Substitutions in a minibinder against a DUF7832 domain

The target is a DUF7832 domain-containing protein from Bacillales.

Target sequence: MLLRFTFVGKLFYHTQKIQTIHPVIKEREDLLMTTIYDKAKYHYENFEEDLPRKQAYVHTGFFIGWLIDNDMVSEDFQKSYENLIAEFKQRKMTGPEVYEKTGGVLAKDMLNEEGNQFAMFYFDFETGEYRYHYLEAFDCEPSVYHVEDTWENYDHIKDWIDNEYEYWCEKNK

Starting binder: MNDPSLSPDERLRALAAAGYTGPELRAAFFSRSAPELAELLAEYKGEAPERLDRYYRAKGLIPDPNA

Predicted complex (target, then binder):
Amino acid sequence: MLLRFTFVGKLFYHTQKIQTIHPVIKEREDLLMTTIYDKAKYHYENFEEDLPRKQAYVHTGFFIGWLIDNDMVSEDFQKSYENLIAEFKQRKMTGPEVYEKTGGVLAKDMLNEEGNQFAMFYFDFETGEYRYHYLEAFDCEPSVYHVEDTWENYDHIKDWIDNEYEYWCEKNK
Amino acid sequence: MNDPSLSPDERLRALAAAGYTGPELRAAFFSRSAPELAELLAEYKGEAPERLDRYYRAKGLIPDPNA
């Protein structure tokens, strides 16, 4: 039986863009900005070498795949992207491909409560260790952006995320 | 070796102090070359070995002291 999910995260992405034009809104938009875990745009607009844009989606897309596999997405995300989520769970579509097709933004409103608590613990760039475990898991030559979107690579990083999730669950008991 | 005066995390903090934003900090981390990645990982391993050790014990790659 296939799981079904929907979401509307792209609205927050456009709201973040508007704040740079209106200084009065900046304080409220700064609070919304702290609710963004990552954007693929951050990466493909800042490539220092000639890379396919798809490589900007891989590291965060793998984490999104794990979130889908563990039912950590919001009800709205599940409803909005029901078919993409089903294809991911059947391994017909990768996490990076889902990330690209859902707009390339990972935001707090795409996750349920547990998903956000764990992402703040592990994925958040300022506080989480995901980026370091990603380095440990892969031969990132010449850079972190060179990890390929394969199911073998997803399964490998999933083992790291599973281990950190088990640690986090123990810590919160 | 060419040893900068800062650890990898100190370099990221220096980028933040120089006015780089969250997007630029993320891009700087992920654009690193393989030698810089090895240095960054070595500094992380020196500061936070317990989480890595937990993973490797779970995989049977290092001894479990309670086995």
């Amino acid at each position: 039986m296939l799981l079904r999910f929907t979401f509307v995260g792209k609205l927050f992405y456009h709201t973040q863009k508007i704040q740079t034009i209106h200084p009065v809104i900046k304080e409220r938009e700064d609070l919304l900005m702290t609710t963004i875990y990552d954007k693929a745009k951050y990466h493909y607009e800042n490539f220092e070498e000639d890379l396919p844009r798809k490589q900007a989606y891989v590291h965060t897309g793998f984490f999104i795949g794990w979130l889908i596999d563990n039912d950590m997405v919001s009800e709205d995300f599940q409803k909005s992207y029901e078919n993409l989520i089903a294809e991911f769970k059947q391994r017909k579509m990768t996490g990076p491909e889902v990330y690209e097709k859902t707009g390339g933004v990972l935001a707090k409103d795409m996750l349920n409560e547990e998903g956000n608590q764990f992402a703040m613990f592990y994925f958040d760039f300022e506080t989480g260790e995901y980026r370091y475990h990603y380095l440990e898991a892969f031969d990132c030559e010449p850079s972190v952006y060179h990890v390929e979107d394969t199911w073998e690579n997803y399964d490998h990083i999933k083992d790291w995320i599973d281990n950190e999730y088990e640690y986090w669950c123990e810590k919160n008991k | 070796m060419n040893d900068p005066s800062l650890s990898p995390d100190e370099r990221l903090r220096a980028l933040a102090a120089a006015g780089y934003t969250g997007p630029e900090l993320r891009a700087a981390f992920f654009s690193r070359s393989a030698p810089e990645l090895a240095e960054l990982l070595a500094e992380y391993k020196g500061e936070a070995p317990e989480r890595l050790d937990r993973y490797y014990r779970a995989k049977g790659l290092i001894p479990d002291p309670n086995a």

All structures and binding changes here are computed predictions, and none has been confirmed by measurement.

The first candidate, D9E/R51F/Y55H, is predicted to be deleterious. In the starting binder, D9 hydrogen-bonds to target Y132, R51 forms salt bridges with target E129 and E164, and Y55 rests against target D159, W160 and N163. Phenylalanine cannot pair with those acids, but the variant has no reliable pose, so the cause is uncertain.

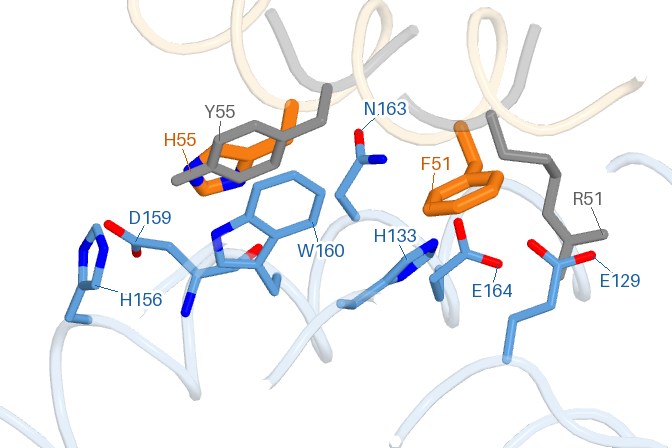
R51F and Y55H, overlaid on the earlier pose near target E129, W160 and E164, with old side chains gray, new ones orange and target residues blue. Only one of the repeated predictions is pictured each time, with dashes for its possible hydrogen bonds; the description keeps to bonds found in a majority of the models.

R26Y/R51Y is computed to be strongly unfavorable. It removes the charges that pair binder R26 with target D38 and binder R51 with target E129 and E164. Again the complex cannot be modelled with confidence, and we cannot apportion the loss.

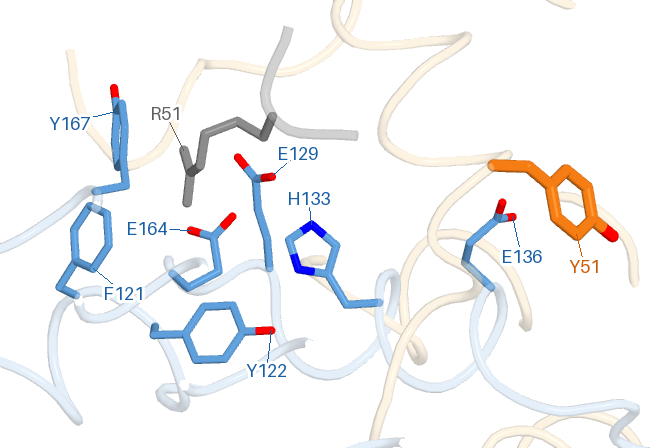
R51Y, overlaid on the earlier pose near target E129, E164 and Y167.

R26I alone is predicted to be highly beneficial. The arginine pairs with target D38 and lies against Y42 and F125, whereas the isoleucine keeps only F125. The binder shifts, giving up a few contacts elsewhere while its P23 settles against target I36, Y37 and D38. A long, charged side chain apparently fits poorly beside this aromatic patch, despite its salt bridge. This design becomes the current lead.

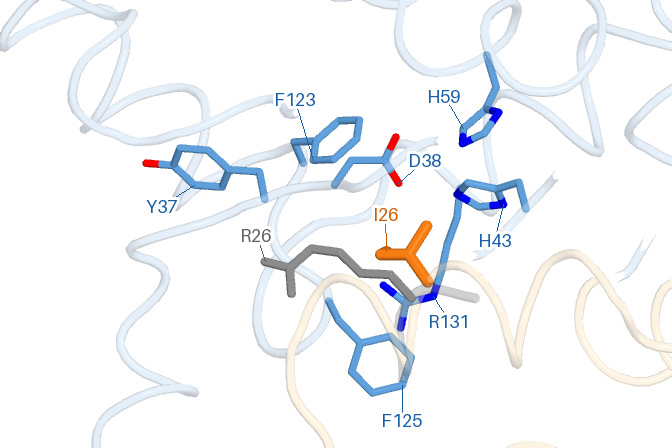
R26I near target D38, F123 and F125, with the old binder overlaid on the new pose.

Next, E24P/Y44F is markedly inferior by the score. Binder position 24 touches target Y42 either way. Without its hydroxyl, position 44 loses its hydrogen bonds to target E129 and H133, and in the shifted pose binder R51 lets go of target E164. Those polar losses may matter, although proline could also disturb the binder's second helix.

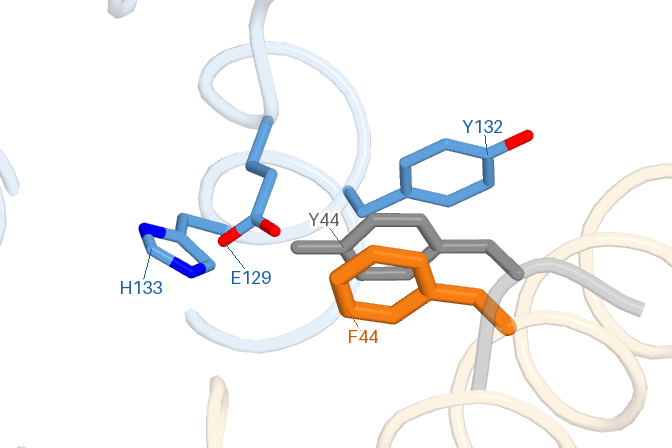
Y44F beside target E129, Y132 and H133.

R32F/A58R is predicted to be helpful. Binder position 32, in a loop, has no lasting target contact before or after. In the fourth helix, A58 only grazes target N163, while arginine lies along it and reaches E166 for a salt bridge. That is a plausible source of the gain, but the pose also moves, bringing the binder against target F7 and L11. Both substitutions enter the current lead.

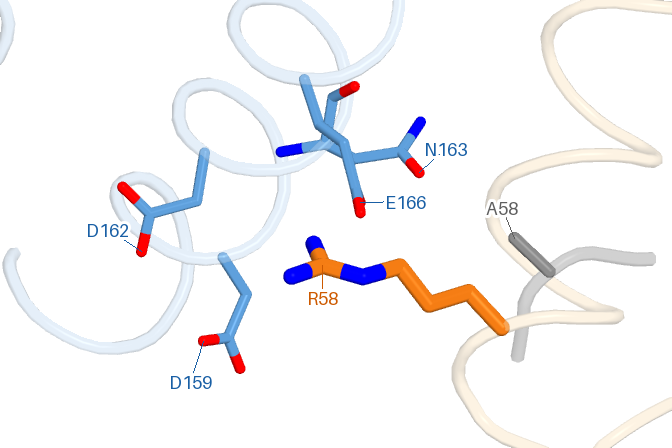
A58R beside target N163 and E166.

For A34V/L41R/Y44F, the computed effect is very unfavorable. Binder position 34 stays at the fringe of the interface. Position 41 trades nonpolar contact with target L135 for a salt bridge to E136, and F44 again lacks the hydrogen bonds to target E129 and H133. Two large losses now share Y44F, which casts suspicion on it without isolating it.

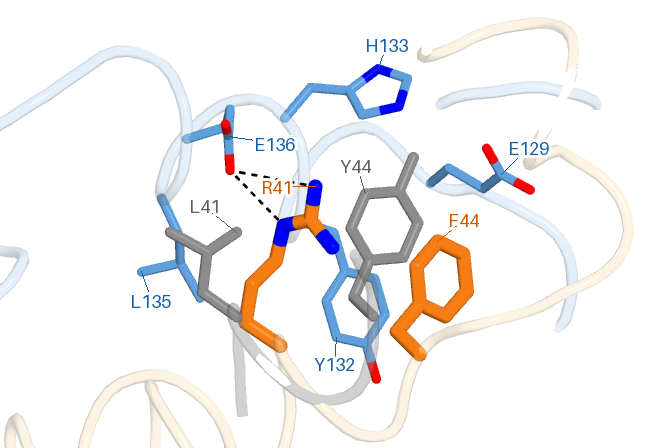
Y44F and L41R near target E129, H133, L135 and E136.

A38R/Y44R/L52Y is superior by the score. Binder R38 makes no persistent contact. R44 replaces the tyrosine's hydrogen bonds with a salt bridge to target E129 and still lies against Y132. Y52 keeps the leucine's contacts with target E136 and W160, extends to H133 and hydrogen-bonds to E129. The acidic E129 seems well served by these polar partners, though the credit belongs to the set. All three are carried into the current lead.

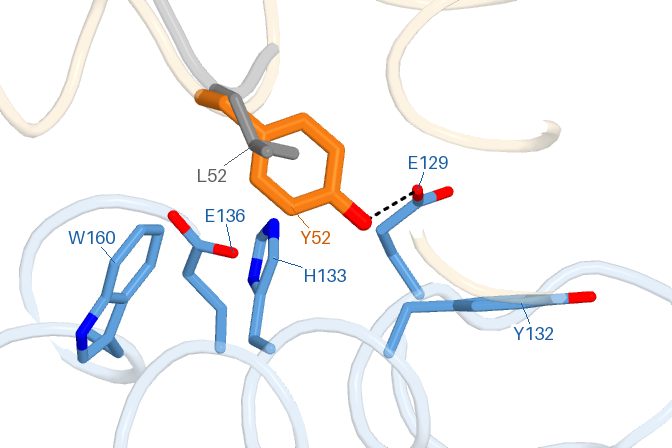
L52Y among target E129, H133, E136 and W160.

F29L/L37N/Y52F is predicted to be harmful. The smaller residue at binder position 29 loses target Y132, N37 puts a polar amide against the nonpolar target L135, and F52 no longer bonds to target E129. Any of these could contribute.

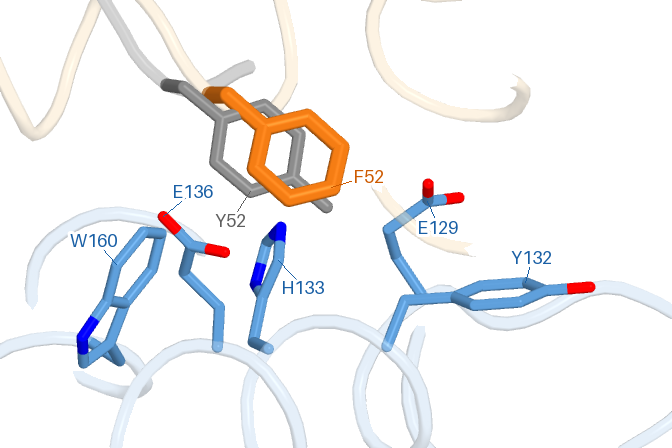
Y52F near target E129, H133 and W160.

F29M on its own is predicted to be neutral. Methionine keeps contact with target R131 and Y132 while losing L135, so a long, flexible nonpolar chain seems able to stand in for the ring. The current lead retains phenylalanine.

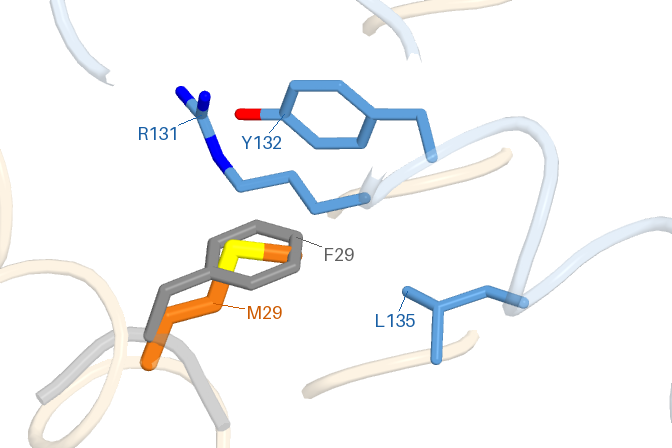
F29M beside target R131, Y132 and L135.

Y55F is predicted to be harmless and is not adopted. Either ring lies against target D159, W160 and N163. This tyrosine makes no modelled hydrogen bond, which probably explains why its hydroxyl is dispensable.

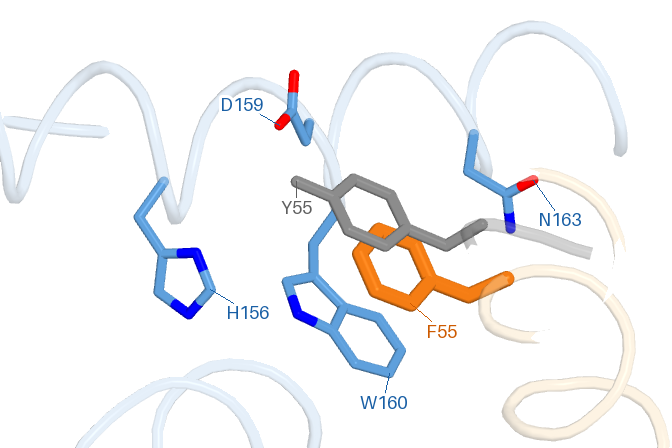
Y55F beside target D159, W160 and N163.

The candidate L25Q/Y56N is computed to be unfavorable. Binder position 25 still touches target F125, though now with a polar side chain. Asparagine at 56 appears too short to replace the tyrosine, losing both the hydrogen bond to target E136 and the contact with W160.

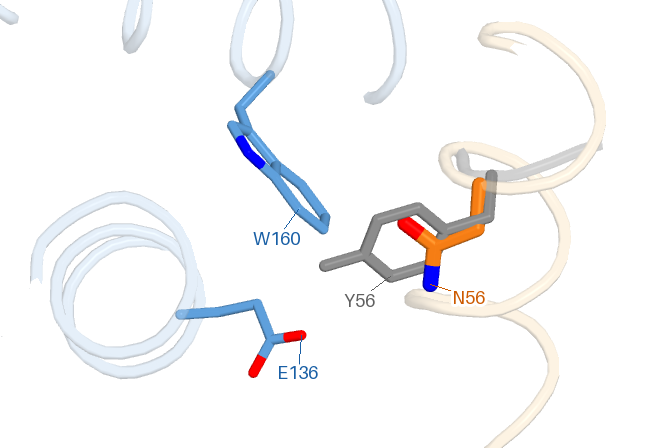
Y56N near target E136 and W160.

Y20E/F32Y/K59Y comes out inferior by the score. Binder position 20 loses its hydrogen bond to target T15, and position 32 remains unengaged. At 59, the salt bridge to target D159 gives way to packing and a hydrogen bond to that residue's backbone. Removing a positive charge and adding a negative one may suit this acid-rich target poorly.

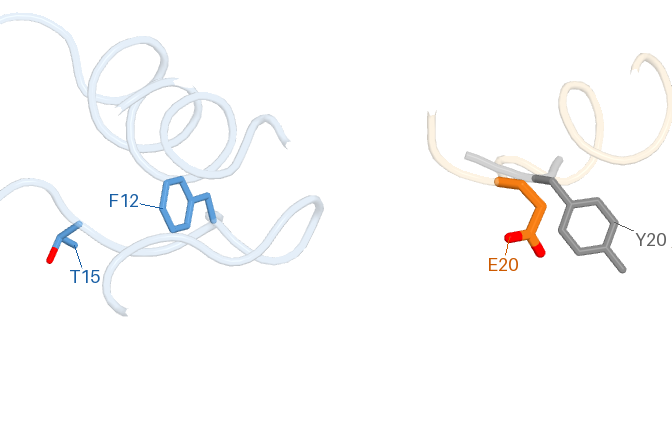
Y20E near target F12 and T15.

With Y20L/A28L/F32L, the predicted effect is neutral. Binder L20 rests on target T15 without a hydrogen bond, L28 reaches target F7 and L11, and L32 merely brushes target R4. The added nonpolar contact may offset the lost bond, or this edge may contribute little. The current lead stands.

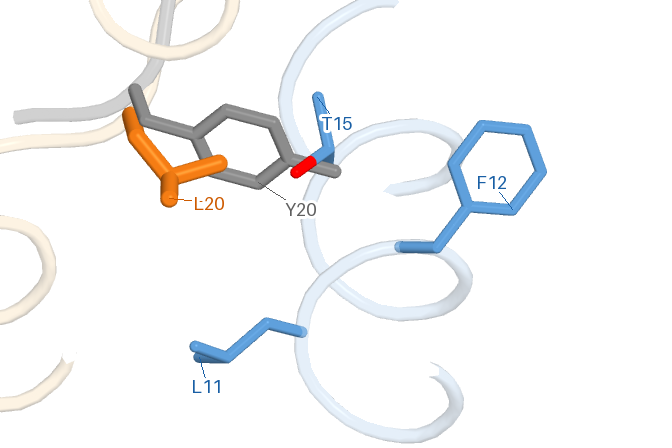
Y20L near target L11, F12 and T15.

I26S is also predicted to be neutral, and isoleucine stays. Serine keeps contact with target F125 but loses F123, which isoleucine touches in the current lead. Since a small polar residue does about as well, the earlier gain here probably comes more from removing arginine than from adding a greasy side chain.

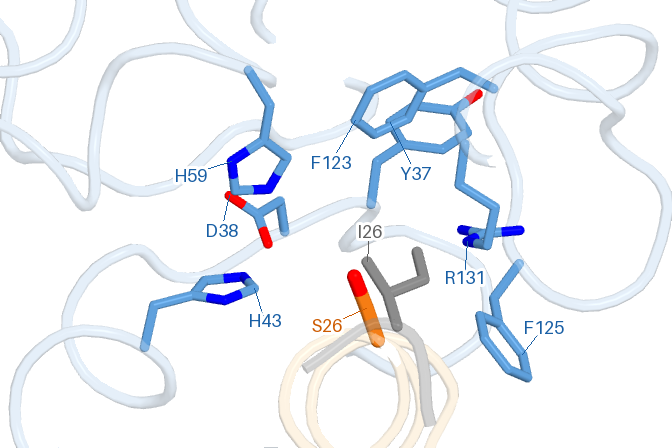
I26S near target F123, F125 and R131.

F29Q/Y52N/R54H is predicted to be severely deleterious. Binder Q29 gains hydrogen bonds to target R131 but leaves Y132 and L135. N52 scarcely reaches target E129 and loses H133, E136 and W160. H54 stays on target Y167 but lacks the arginine's hydrogen bond to N163 and salt bridge to E170. The new bonds seem a poor exchange for so much packing and charge pairing.

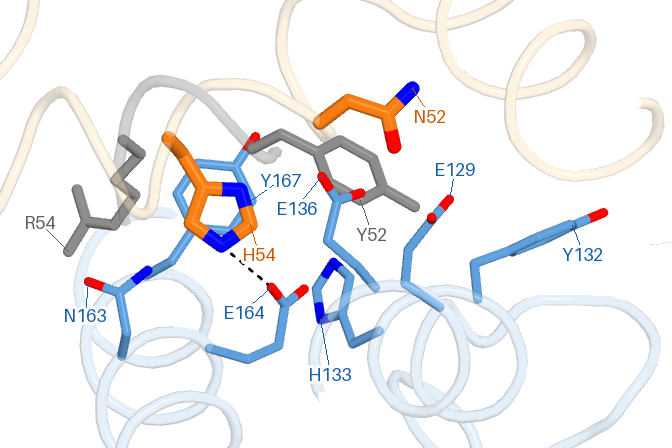
R54H and Y52N near target E129, E136, N163 and Y167.

K45S/Y56E is computed to be unfavorable. Both substitutions affect target E136: serine at 45 gives up the salt bridge, and glutamate at 56 replaces a hydrogen bond donor with a nearby negative charge, also losing target W160. Lost attraction and added repulsion are the likely explanation.

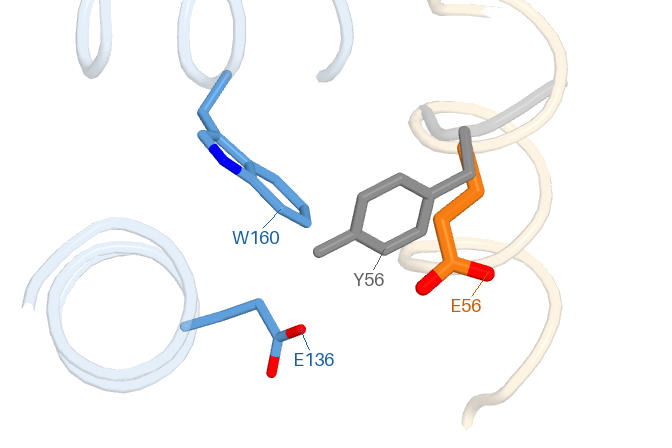
Y56E near target E136 and W160.

P23S/R44Y/Y55H proves far inferior by the score. Binder S23 loses the proline's contacts with target I36 and Y37. Y44 offers target E129 a hydrogen bond in place of a salt bridge, and H55 bonds to target W160 but leaves N163. The pose shifts, and binder Y52 disengages from target E129, so the damage may be spread across the interface.

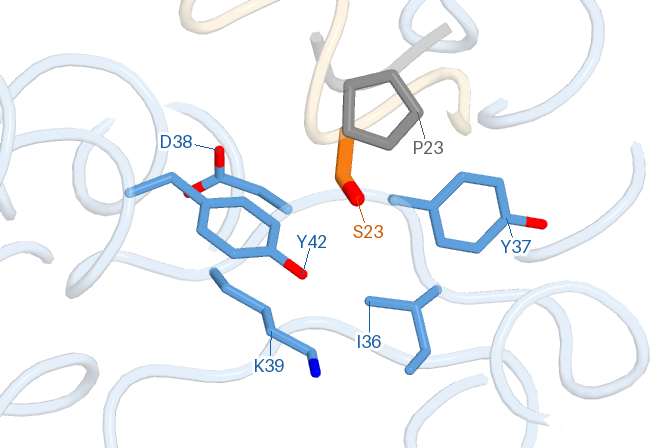
P23S near target I36, Y37, D38 and Y42.

The best design overall is therefore the current lead, R26I/R32F/A38R/Y44R/L52Y/A58R, which has a confidently modelled interface and is predicted to bind far better than the starting binder.

Final binder: MNDPSLSPDERLRALAAAGYTGPELIAAFFSFSAPELRELLAERKGEAPERYDRYYRRKGLIPDPNA

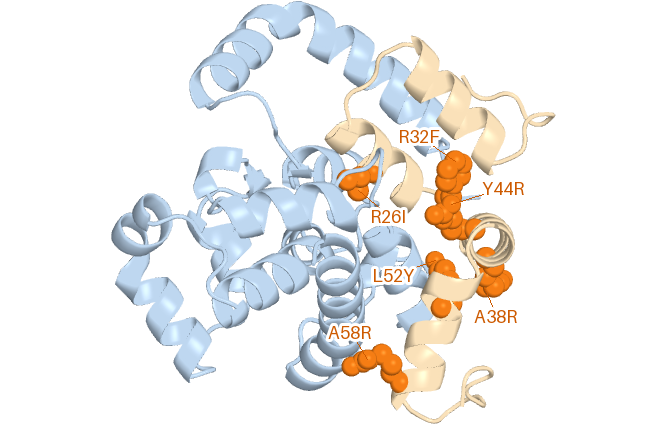
The final complex, with the target pale blue, the binder pale orange and the substituted side chains as orange spheres.

What does this target want? Along the binder's second helix, the predictions favor largely nonpolar packing: P23 against target I36 through D38, phenylalanine or methionine at 29 against target R131 and Y132, and F30, never varied, against target H43, H59, V144 and Y145. Position 26 does well with isoleucine or serine, and arginine is best avoided there. In the third helix, the favored designs keep leucines at 37 and 41 against target L135.

The third and fourth helices also face an acidic surface, where the predictions favor long, positive side chains: R44 and R51 for target E129, K45 for E136, R54 for E170, R58 for E166 and K59 for D159. Around target W160 they favor aromatic rings, with either tyrosine or phenylalanine at binder position 55, and tyrosines at 52 and 56 whose hydroxyls reach target E129 and E136. They disfavor designs that shorten these rings, strip the polar partners from target E129 or place an acid beside target E136. Most of these preferences come from combined substitutions, so the overall pattern is firmer than the case for any one residue.